# Mutating an antibody Fv against acylphosphatase

The target is acylphosphatase: MGFENEKVISVRILVTGRVQGVGFRYFIKQTAAQHSVNGWVRNRDDGRVEIAAEGTRQQVDAFIQKVRRGTFFARVKAMDIQMHQPQNYIGFEIKATM

The starting Fv, numbered sequentially along each chain: VH: EVQLQQSGPVLVKPGASVKISCKASGYTFTDYYMHWVRQSNGKSLEWIGRILPLNGKTSYKHNFKDKASLTVDKSSSTAYMELHSLTSEDSAVYYCARGGLGYWGQGTTLTVSS VL: QAVVTQESALTTSPGETVTLTCRSSTGAVAKVHSLNWVQEKPDHLFTGLIAGKYYRFPGVPARFSGSLIGDKAALTITGAQTEDEAIYFCALEGSSQWVFGGGTKLTVL

Co-folded model of the target and the binder:
């Protein structure tokens, strides 16, 4: 995917840190709404949080920056970000743990 | 799968013009810029310019504005670069690359020799 | 005219973490519109690794990551492998024009 125009980008993010059991998925859902990002978030069995995020480059960049800062209780140590094909998600949901 | 297939090597004399092609497949041609880049001396890369196939809009590095002309043919999903008034300093390998620079053509060797 | 500076050469060993950097003469890399990392392997094989400073292309191994360190961009290879021996270029976009760095030759011994 190119980052040279204002087309929709789609990314998959794996977040490592103190990120489960601390209200982080709810924070991510609210942050996605604030930045007009569609997709989903879920806990993983390995302790990471997985996010699918879709929007313009500017929207996704801003979303990622806010998520990286975390919250008082959620501390992000690392984010692994990979590009994916657009899925045309509508809204942003919390999905079951996997 | 994304592929960019370039035309074959070219040997020309100084003063000539050449047209190098880059045929795209495996994606929607009009959705991405096509960049042109050359590699001289086996190391350094120089950005020449880019074209958006959707509307034909171009941007050029200022030192290539009079050297290169970029066009596209949307019906054949092919980008073209015409190089003018060639000198031996233009001898290089020329590449097309899709916007984002993720996918590159195989290169076209241009040799300008008296 | 921006000048993009990269280390000319770096050496690492299999399994080690190595970080390549990219600096712009015009200021902090965080301010550029786009910054990409590209790998050149033997026989002029060019492949994009990272676009937009952070975003890894599909099919690129997870050991490659993009980040910012101070005013520079960084490409980190976590657990380098022998096949990572290559030349790595950064490219930045400013004012609808792109500039490539001189490239870093990475040797894995």
């Amino acid at each position: 995917m190119g980052f040279e125009n204002e087309k929709v980008i789609s990314v998959r993010i794996l977040v490592t840190g103190r990120v489960q059991g601390v209200g982080f998925r709810y924070f991510i859902k609210q942050t996605a709404a604030q930045h007009s990002v569609n997709g989903w978030v879920r806990n993983r069995d390995d302790g990471r949080v997985e996010i699918a995020a879709e929007g313009t480059r500017q929207q996704v960049d801003a979303f990622i920056q806010k998520v990286r800062r975390g919250t008082f209780f959620a501390r992000v140590k690392a984010m692994d970000i990979q590009m994916h094909q657009p899925q045309n998600y509508i809204g942003f949901e919390i999905k079951a743990t996997m | 799968e994304v592929q960019l297939q370039q035309s074959g090597p070219v040997l020309v004399k100084p003063g000539a013009s050449v047209k190098i092609s880059c045929k795209a497949s495996g994606y929607t041609f009009t959705d991405y810029y096509m960049h042109w880049v050359r590699q001289s001396n086996g190391k350094s890369l120089e950005w020449i310019g880019r074209i958006l196939p959707l509307n034909g809009k171009t941007s050029y590095k200022h030192n290539f504005k009079d050297k290169a002309s970029l066009t596209v043919d949307k019906s054949s999903s092919t980008a073209y670069m015409e190089l003018h008034s060639l000198t031996s300093e233009d001898s290089a390998v020329y590449y097309c690359a899709r916007g984002g620079l993720g996918y590159w053509g195989q290169g076209t060797t241009l040799t300008v020799s008296s | 005219q921006a000048v993009v500076t990269q280390e000319s050469a770096l050496t690492t060993s299999p399994g080690e973490t190595v970080t390549l950097t990219c600096r712009s003469s015009t200021g902090a890399v965080a301010k550029v519109h786009s910054l990409n990392w590209v790998q050149e392997k033997p026989d002029h094989l060019f492949t994009g690794l990272i676009a937009g400073k952070y975003y890894r292309f599909p099919g690129v191994p997870a050991r490659f990551s993009g980040s910012l360190i101070g005013d520079k961009a960084a490409l980190t290879i976590t657990g380098a492998q022998t096949e990572d021996e290559a030349i790595y270029f950064c490219a930045l976009e400013g004012s609808s024009q792109w500039v490539f760095g001189g490239g870093t030759k990475l040797t894995v011994l």

All structures and binding changes here come from a computational model that judges predicted interfaces, not from measurements.

## Light-chain p.Tyr54Thr and p.Phe57Leu

In light-chain CDR-L2, Tyr54 grazes target Arg68 and Ile81, and Phe57 rests on target Met83. What happens when both aromatic rings give way to smaller side chains?

The variant ranks lower than the starting design, which remains the reference. It has no reliable modelled pose. Lost nonpolar surface is a plausible cause, but the two mutations cannot be judged separately.

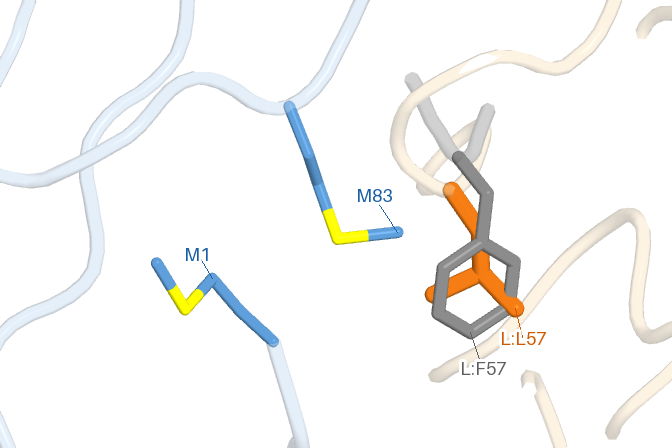
Light-chain p.Phe57Leu is overlaid on the reference pose near target Met1 and Met83, with the old side chain gray, the new one orange and target residues blue. Dashes in these pictures mark polar contacts in a single prediction; the text counts only contacts that most of the models share.

## Heavy-chain p.Arg50Tyr with light-chain p.Gly52Ser

Heavy-chain Arg50 in CDR-H2 forms a salt bridge with target Glu4, while light-chain Gly52 lightly brushes target Phe3 and Arg57. How do tyrosine and serine fare here?

They bring a large predicted loss, with no dependable pose, and are dropped. Tyrosine cannot replace the charge that pairs with Glu4, and serine may crowd a spot that suits glycine.

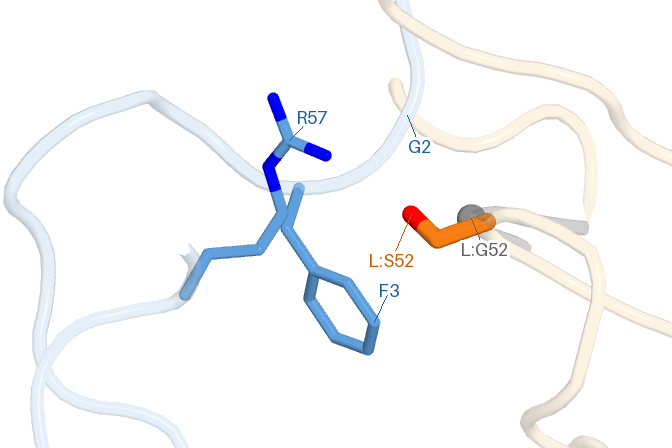
Light-chain p.Gly52Ser is shown with target Gly2, Phe3 and Arg57.

## Heavy-chain p.Tyr33Val with light-chain p.Phe57Tyr

Heavy-chain Tyr33 in CDR-H1 lies against target Glu4, and light-chain Phe57 against target Met83. What follows from shrinking the first and adding a hydroxyl to the second?

The variant scores far below the reference, which stands. The model cannot place it with confidence. Valine may cover Glu4 less well in this design, though neither mutation is tested alone.

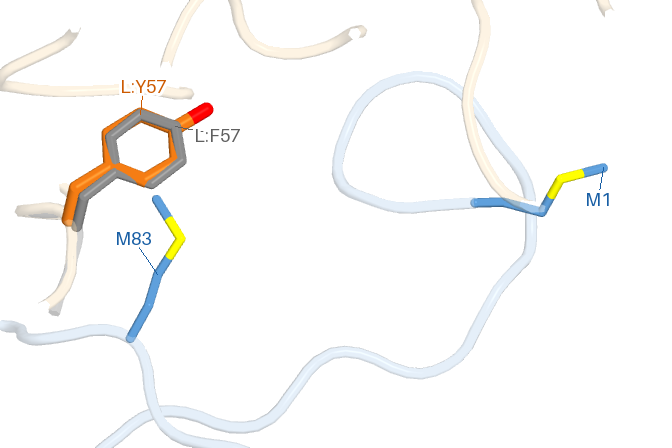
Light-chain p.Phe57Tyr appears beside target Met1 and Met83.

## Heavy-chain p.Tyr33Lys with light-chain p.Ala51Phe and p.Tyr55Ala

Heavy-chain Tyr33 contacts target Glu4, and light-chain framework residue Ala51 touches target Phe3. Light-chain Tyr55 nestles among target Phe3, Val11, Ile64, Ile81 and Met83 and hydrogen-bonds to Asp61. What does changing all three do?

The modelled interaction gets much weaker, so the reference is unchanged. No trustworthy pose emerges. Alanine would leave the hydrophobic patch under Tyr55 largely uncovered, a likely cost, although the other mutations may contribute.

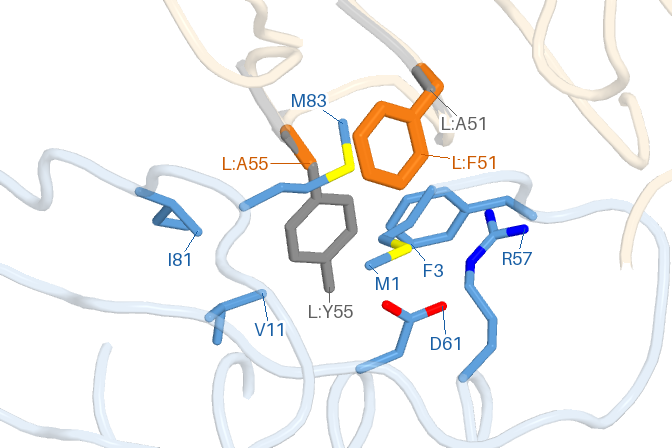
Light-chain p.Tyr55Ala and p.Ala51Phe are overlaid on the reference pose, with target Phe3, Val11, Asp61, Ile81 and Met83 among the residues drawn.

## Heavy-chain p.Leu52Lys and p.Leu54Lys

Neither of these CDR-H2 leucines makes lasting contact with the target. Does turning them into lysines matter?

The pair is predicted to be beneficial and becomes the reference. The lysines make no stable contact either. Elsewhere, light-chain Tyr55 picks up target Val60, light-chain Glu93 nears the like-charged target Glu4, and heavy-chain His35 stops packing against Glu4. These contacts do not readily explain the gain.

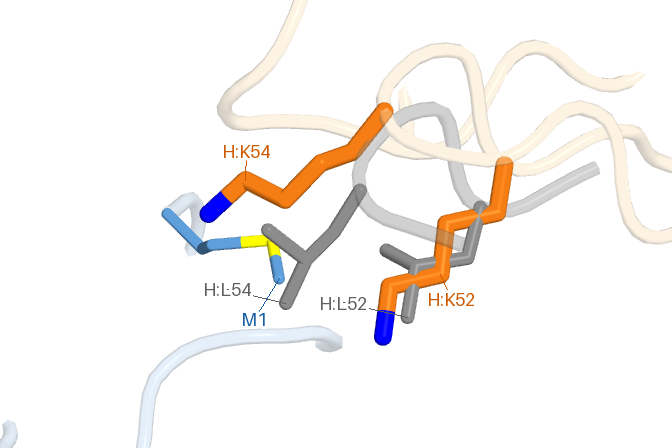
Heavy-chain p.Leu52Lys and p.Leu54Lys are shown with target Met1.

## Heavy-chain p.Asp31Lys with light-chain p.Tyr55Arg and p.Ser96Lys

Heavy-chain Asp31 skims target Met1 and Asn5, light-chain Tyr55 covers the hydrophobic patch and bonds to target Asp61, and light-chain Ser96 in CDR-L3 has no consistent contact. How does a positive charge at each position play out?

The variant ranks far lower and is set aside. In a shifted pose, Arg55 lies along target Ile9, Val11, Ile64 and Met83 and forms a salt bridge with Asp61, but sits close to the positive target Arg57. Neither new lysine finds a partner, and heavy-chain Tyr32 and light-chain Ala51 lose their packing. Uncompensated positive charge may be the problem.

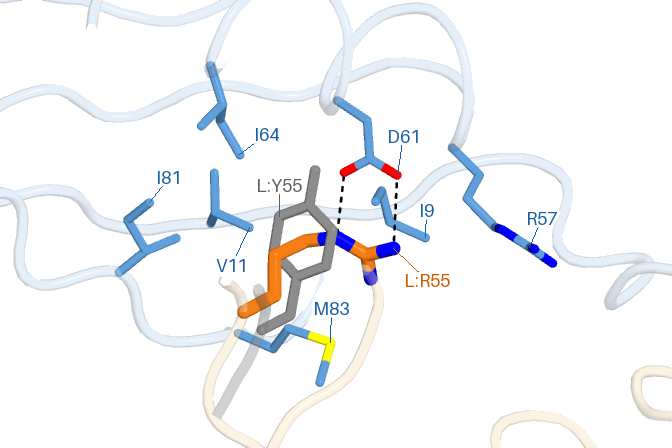
Light-chain p.Tyr55Arg is drawn with target Ile9, Val11, Arg57, Asp61, Ile64, Ile81 and Met83.

## Heavy-chain p.Gly100Glu with light-chain p.Tyr55Arg

The backbone of heavy-chain Gly100 in CDR-H3 hydrogen-bonds to target Glu4, and light-chain Tyr55 still occupies the patch beside target Asp61. What does the same arginine do alongside a glutamate?

The modelled interaction gets stronger, and this variant becomes the reference. Arg55 makes the same contacts as in the previous variant, but now Glu100 forms a salt bridge with target Arg57, plausibly offsetting the repulsion. The pose shifts: heavy-chain Asp31 and Tyr32 reach target Lys7, while heavy-chain His35 and Arg50 release target Glu4. The arginine's value seems to depend on the mutations accompanying it.

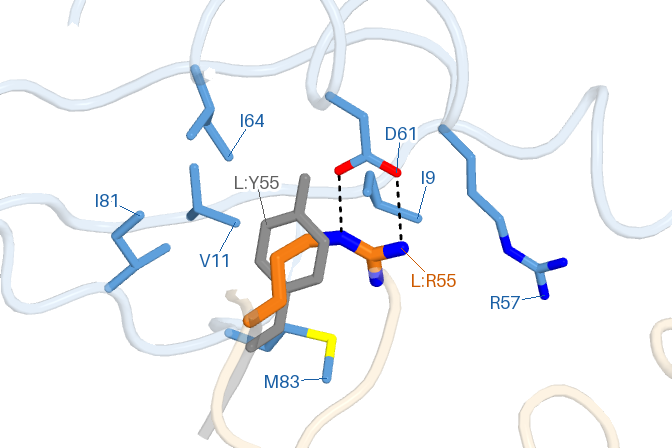
Light-chain p.Tyr55Arg is seen amid target Ile9, Val11, Arg57, Asp61, Ile64, Ile81 and Met83.

## Heavy-chain p.Tyr33Ala with light-chain p.Phe57Trp

Heavy-chain Tyr33 now lies against target Gly2, Phe3 and Glu4, with a backbone hydrogen bond to Glu4. Light-chain Phe57 still meets target Met83. What comes of removing one ring and enlarging the other?

The combination is predicted to be neutral, and the reference stays. Ala33 only grazes Glu4, while Trp57 keeps the Met83 contact. Either the Tyr33 ring is dispensable in this pose, or the larger tryptophan makes up for it.

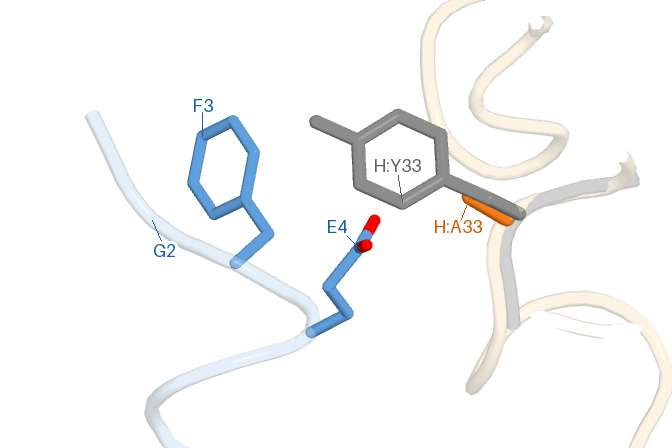
Heavy-chain p.Tyr33Ala is shown beside target Gly2, Phe3 and Glu4.

## Heavy-chain p.Thr30Tyr and p.Tyr33Phe with light-chain p.Gly52Lys

Heavy-chain Thr30 just reaches target Phe3, heavy-chain Tyr33 lines the target's Gly2–Glu4 loop, and light-chain Gly52 brushes target Asp61. How does the model rate two larger side chains and one less hydroxyl?

It predicts a large loss and finds no convincing pose, so the reference holds. Crowding is possible, particularly at light-chain position 52, where serine also featured in a much weaker prediction.

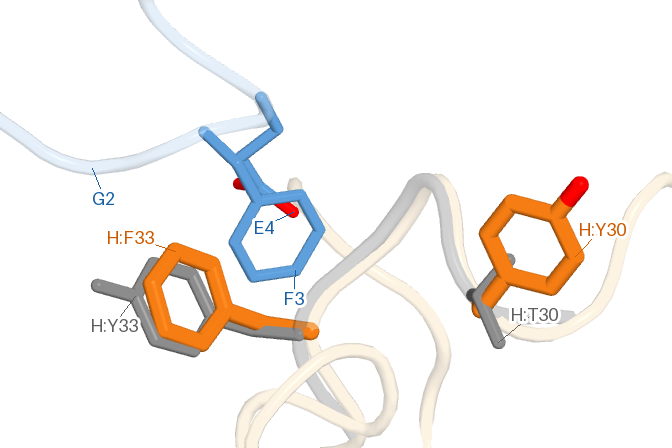
Heavy-chain p.Tyr33Phe and p.Thr30Tyr are overlaid on the reference pose by target Gly2, Phe3 and Glu4.

## Heavy-chain p.Asp31Thr and p.Tyr33Phe with light-chain p.Tyr54Thr

Heavy-chain Asp31 forms a salt bridge with target Lys7, heavy-chain Tyr33 contacts the Gly2–Glu4 loop, and light-chain Tyr54 leans on the target helix at Ile64 and Arg68. Where do these three mutations leave the design?

It scores far below the reference and is discarded. Its pose is uncertain, but the threonines would remove both a charge pair and an aromatic cover for the helix, and either could matter.

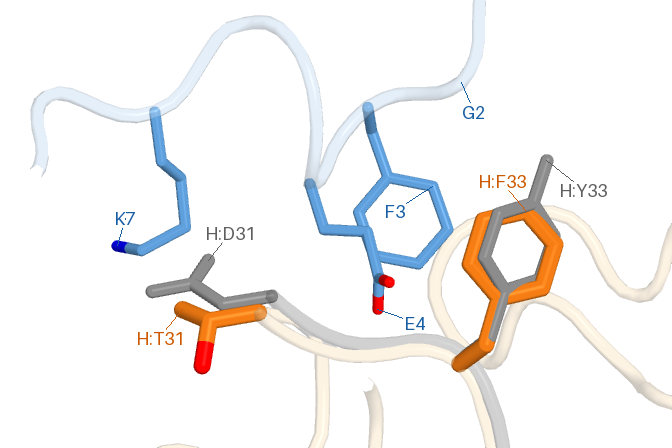
Heavy-chain p.Tyr33Phe and p.Asp31Thr are superimposed on the reference pose near target Gly2, Phe3, Glu4 and Lys7.

## Heavy-chain p.Asp31Ser and p.Lys52Glu

Heavy-chain Asp31 pairs with target Lys7, and heavy-chain Lys52 has come to rest against target Phe3. What if one charge is removed and the other reversed?

The variant is predicted to be strongly deleterious, has no reliable pose and is not kept. Serine cannot form the Lys7 salt bridge, and glutamate may be unwelcome near a target loop that carries the acidic Glu4.

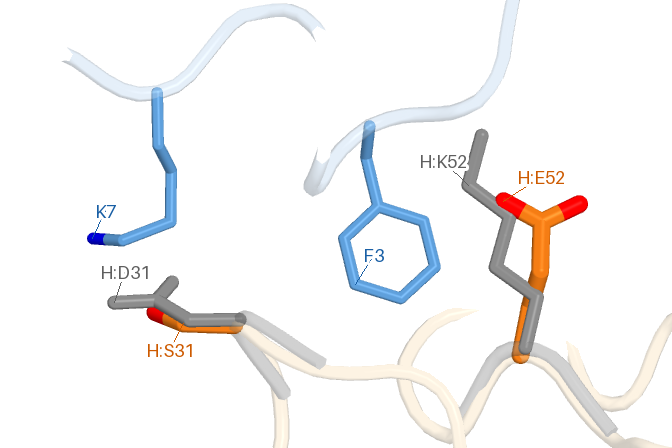
Heavy-chain p.Asp31Ser and p.Lys52Glu are overlaid on the reference pose with target Phe3 and Lys7.

## Heavy-chain p.Asp31Pro with light-chain p.Phe57Tyr and p.Pro58Gly

Heavy-chain Asp31 is the partner of target Lys7, while light-chain Phe57 and Pro58 both press on target Met83. How does the design respond to changing all three?

It ranks lower, leaving the reference in place. Pro31 touches Lys7 without a salt bridge, Tyr57 stays on Met83, and Gly58 only skims target Gln82 and Met83. Heavy-chain Tyr33 and Lys52 also lose target Phe3. These losses apparently outweigh new light-chain bonds from Tyr54 to target Gln65 and from Glu93 to target Arg57.

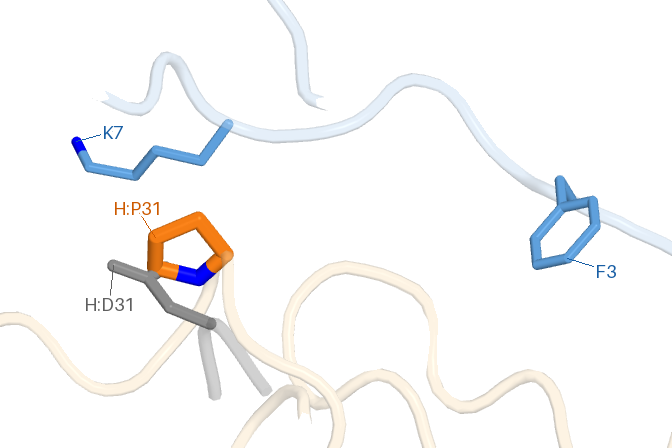
Heavy-chain p.Asp31Pro is shown with target Phe3 and Lys7.

## Heavy-chain p.Asp31Glu and p.Gly99Leu with light-chain p.Arg56Phe

Heavy-chain Asp31 pairs with target Lys7, and heavy-chain Gly99 brushes target Glu4. Light-chain Arg56 runs along a target strand, with a salt bridge to Asp80, a hydrogen bond to Gln82 and backbone bonds to Ile81 and Met83. What is the effect of replacing them together?

The modelled interaction weakens greatly, with no credible pose, and the reference is retained. Glu31 preserves its negative charge, so likelier causes are the loss of Arg56's polar side chain or the bulk of Leu99.

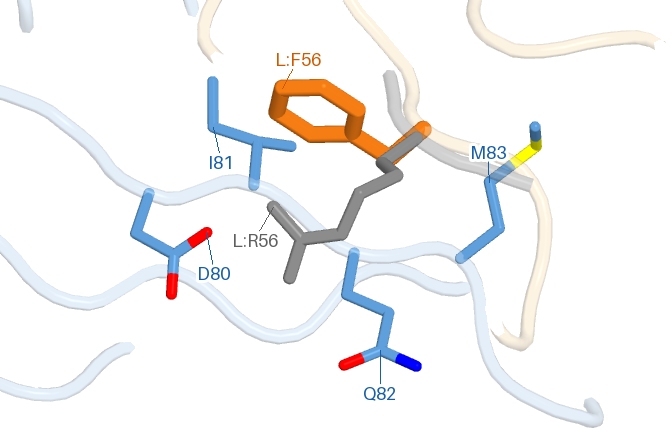
Light-chain p.Arg56Phe is overlaid on the reference pose alongside target Asp80, Ile81, Gln82 and Met83.

## Heavy-chain p.Pro53Thr and p.Gly102Met with light-chain p.Phe57Tyr

Heavy-chain Pro53 sits against target Phe3, heavy-chain Gly102 in CDR-H3 has no persistent contact, and light-chain Phe57 lies on target Met83. How does this set compare?

It yields a large predicted gain and becomes the reference. Tyr57 keeps Met83, and both it and light-chain Arg56 gain backbone hydrogen bonds to target Gln82. Thr53 only grazes Phe3, but heavy-chain Lys54 now reaches it. Met102 makes no lasting contact, and heavy-chain Glu100 nears the like-charged target Asp61. Better seating on the strand may help, yet Tyr57 also appeared in two lower-ranked variants, so it cannot take sole credit.

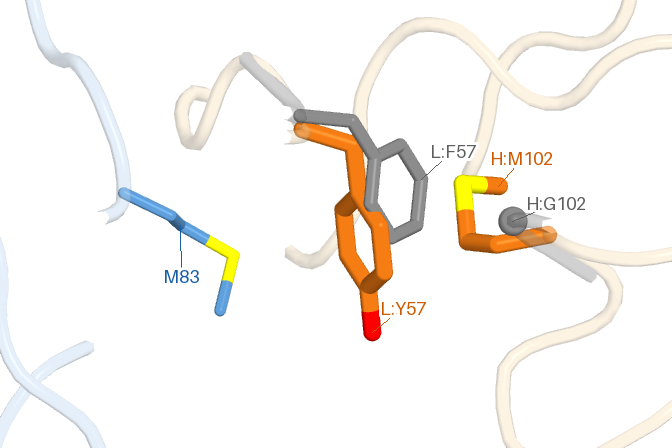
Light-chain p.Phe57Tyr and heavy-chain p.Gly102Met are shown with target Met83.

## Heavy-chain p.Tyr33Phe and p.Thr53Tyr with light-chain p.Tyr57Trp

Heavy-chain Tyr33 contacts target Phe3 and Glu4, heavy-chain Thr53 grazes Phe3, and light-chain Tyr57 engages target Gln82 and Met83. What do these aromatic replacements do?

The variant scores far below the reference and is not adopted. The pose shifts, leaving Phe33 scarcely on Glu4 and Tyr53 without a stable contact. Trp57 touches Phe3 and Met83 but lacks the Gln82 bond. Heavy-chain Asp31 and Tyr32 lose their salt bridge and packing with target Lys7, suggesting that CDR-H1 has been unseated. Tryptophan was tolerated earlier, so it need not be the cause.

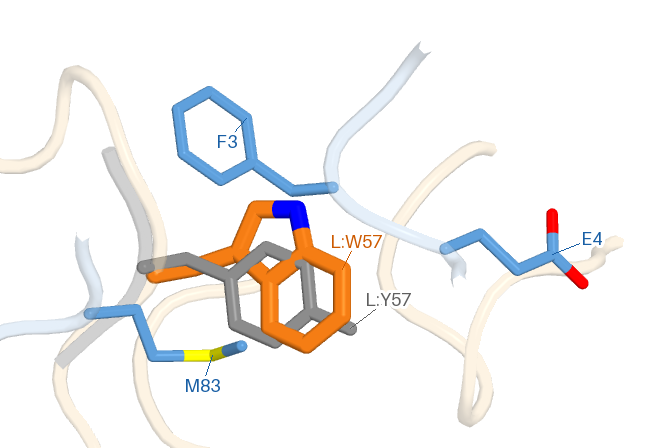
Light-chain p.Tyr57Trp is shown with target Phe3, Glu4 and Met83.

## What the predictions favor

The best design carries heavy-chain p.Leu52Lys, p.Pro53Thr, p.Leu54Lys, p.Gly100Glu and p.Gly102Met, plus light-chain p.Tyr55Arg and p.Phe57Tyr. It ranks far above the start, with a confidently predicted interface.

Its sequence is: VH: EVQLQQSGPVLVKPGASVKISCKASGYTFTDYYMHWVRQSNGKSLEWIGRIKTKNGKTSYKHNFKDKASLTVDKSSSTAYMELHSLTSEDSAVYYCARGELMYWGQGTTLTVSS VL: QAVVTQESALTTSPGETVTLTCRSSTGAVAKVHSLNWVQEKPDHLFTGLIAGKYRRYPGVPARFSGSLIGDKAALTITGAQTEDEAIYFCALEGSSQWVFGGGTKLTVL

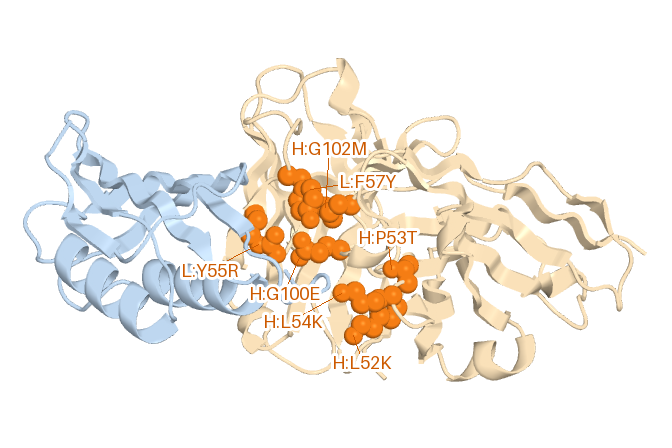
The whole final complex shows the target in pale blue, the binder in pale orange and side chains that differ from the start as orange spheres.

Light-chain CDR-L2 carries much of the modelled interface. The predictions favor a large side chain at position 55 to cover target Val11, Ile64 and Met83, with a polar tip for Asp61. Arginine suits it when heavy-chain Glu100 is there to pair with target Arg57. Around it, they favor light-chain Tyr54 against the helix, Arg56 pairing with target Asp80 and the strand backbone, and an aromatic residue at 57 beside Pro58 on target Met83.

On the heavy chain, the predictions favor Asp31 and Tyr32 at target Lys7, with Tyr33, Lys52 and Lys54 around target Phe3. Alanine at 33 is tolerated in one combination, whereas every variant with phenylalanine there ranks far lower.

They disfavor combinations that shrink light-chain Tyr54, enlarge light-chain Gly52, remove the charge of light-chain Arg56 or heavy-chain Asp31, or add positive charge near target Arg57 without an acidic partner. Because every variant carries several mutations, each of these preferences is an inference from combinations.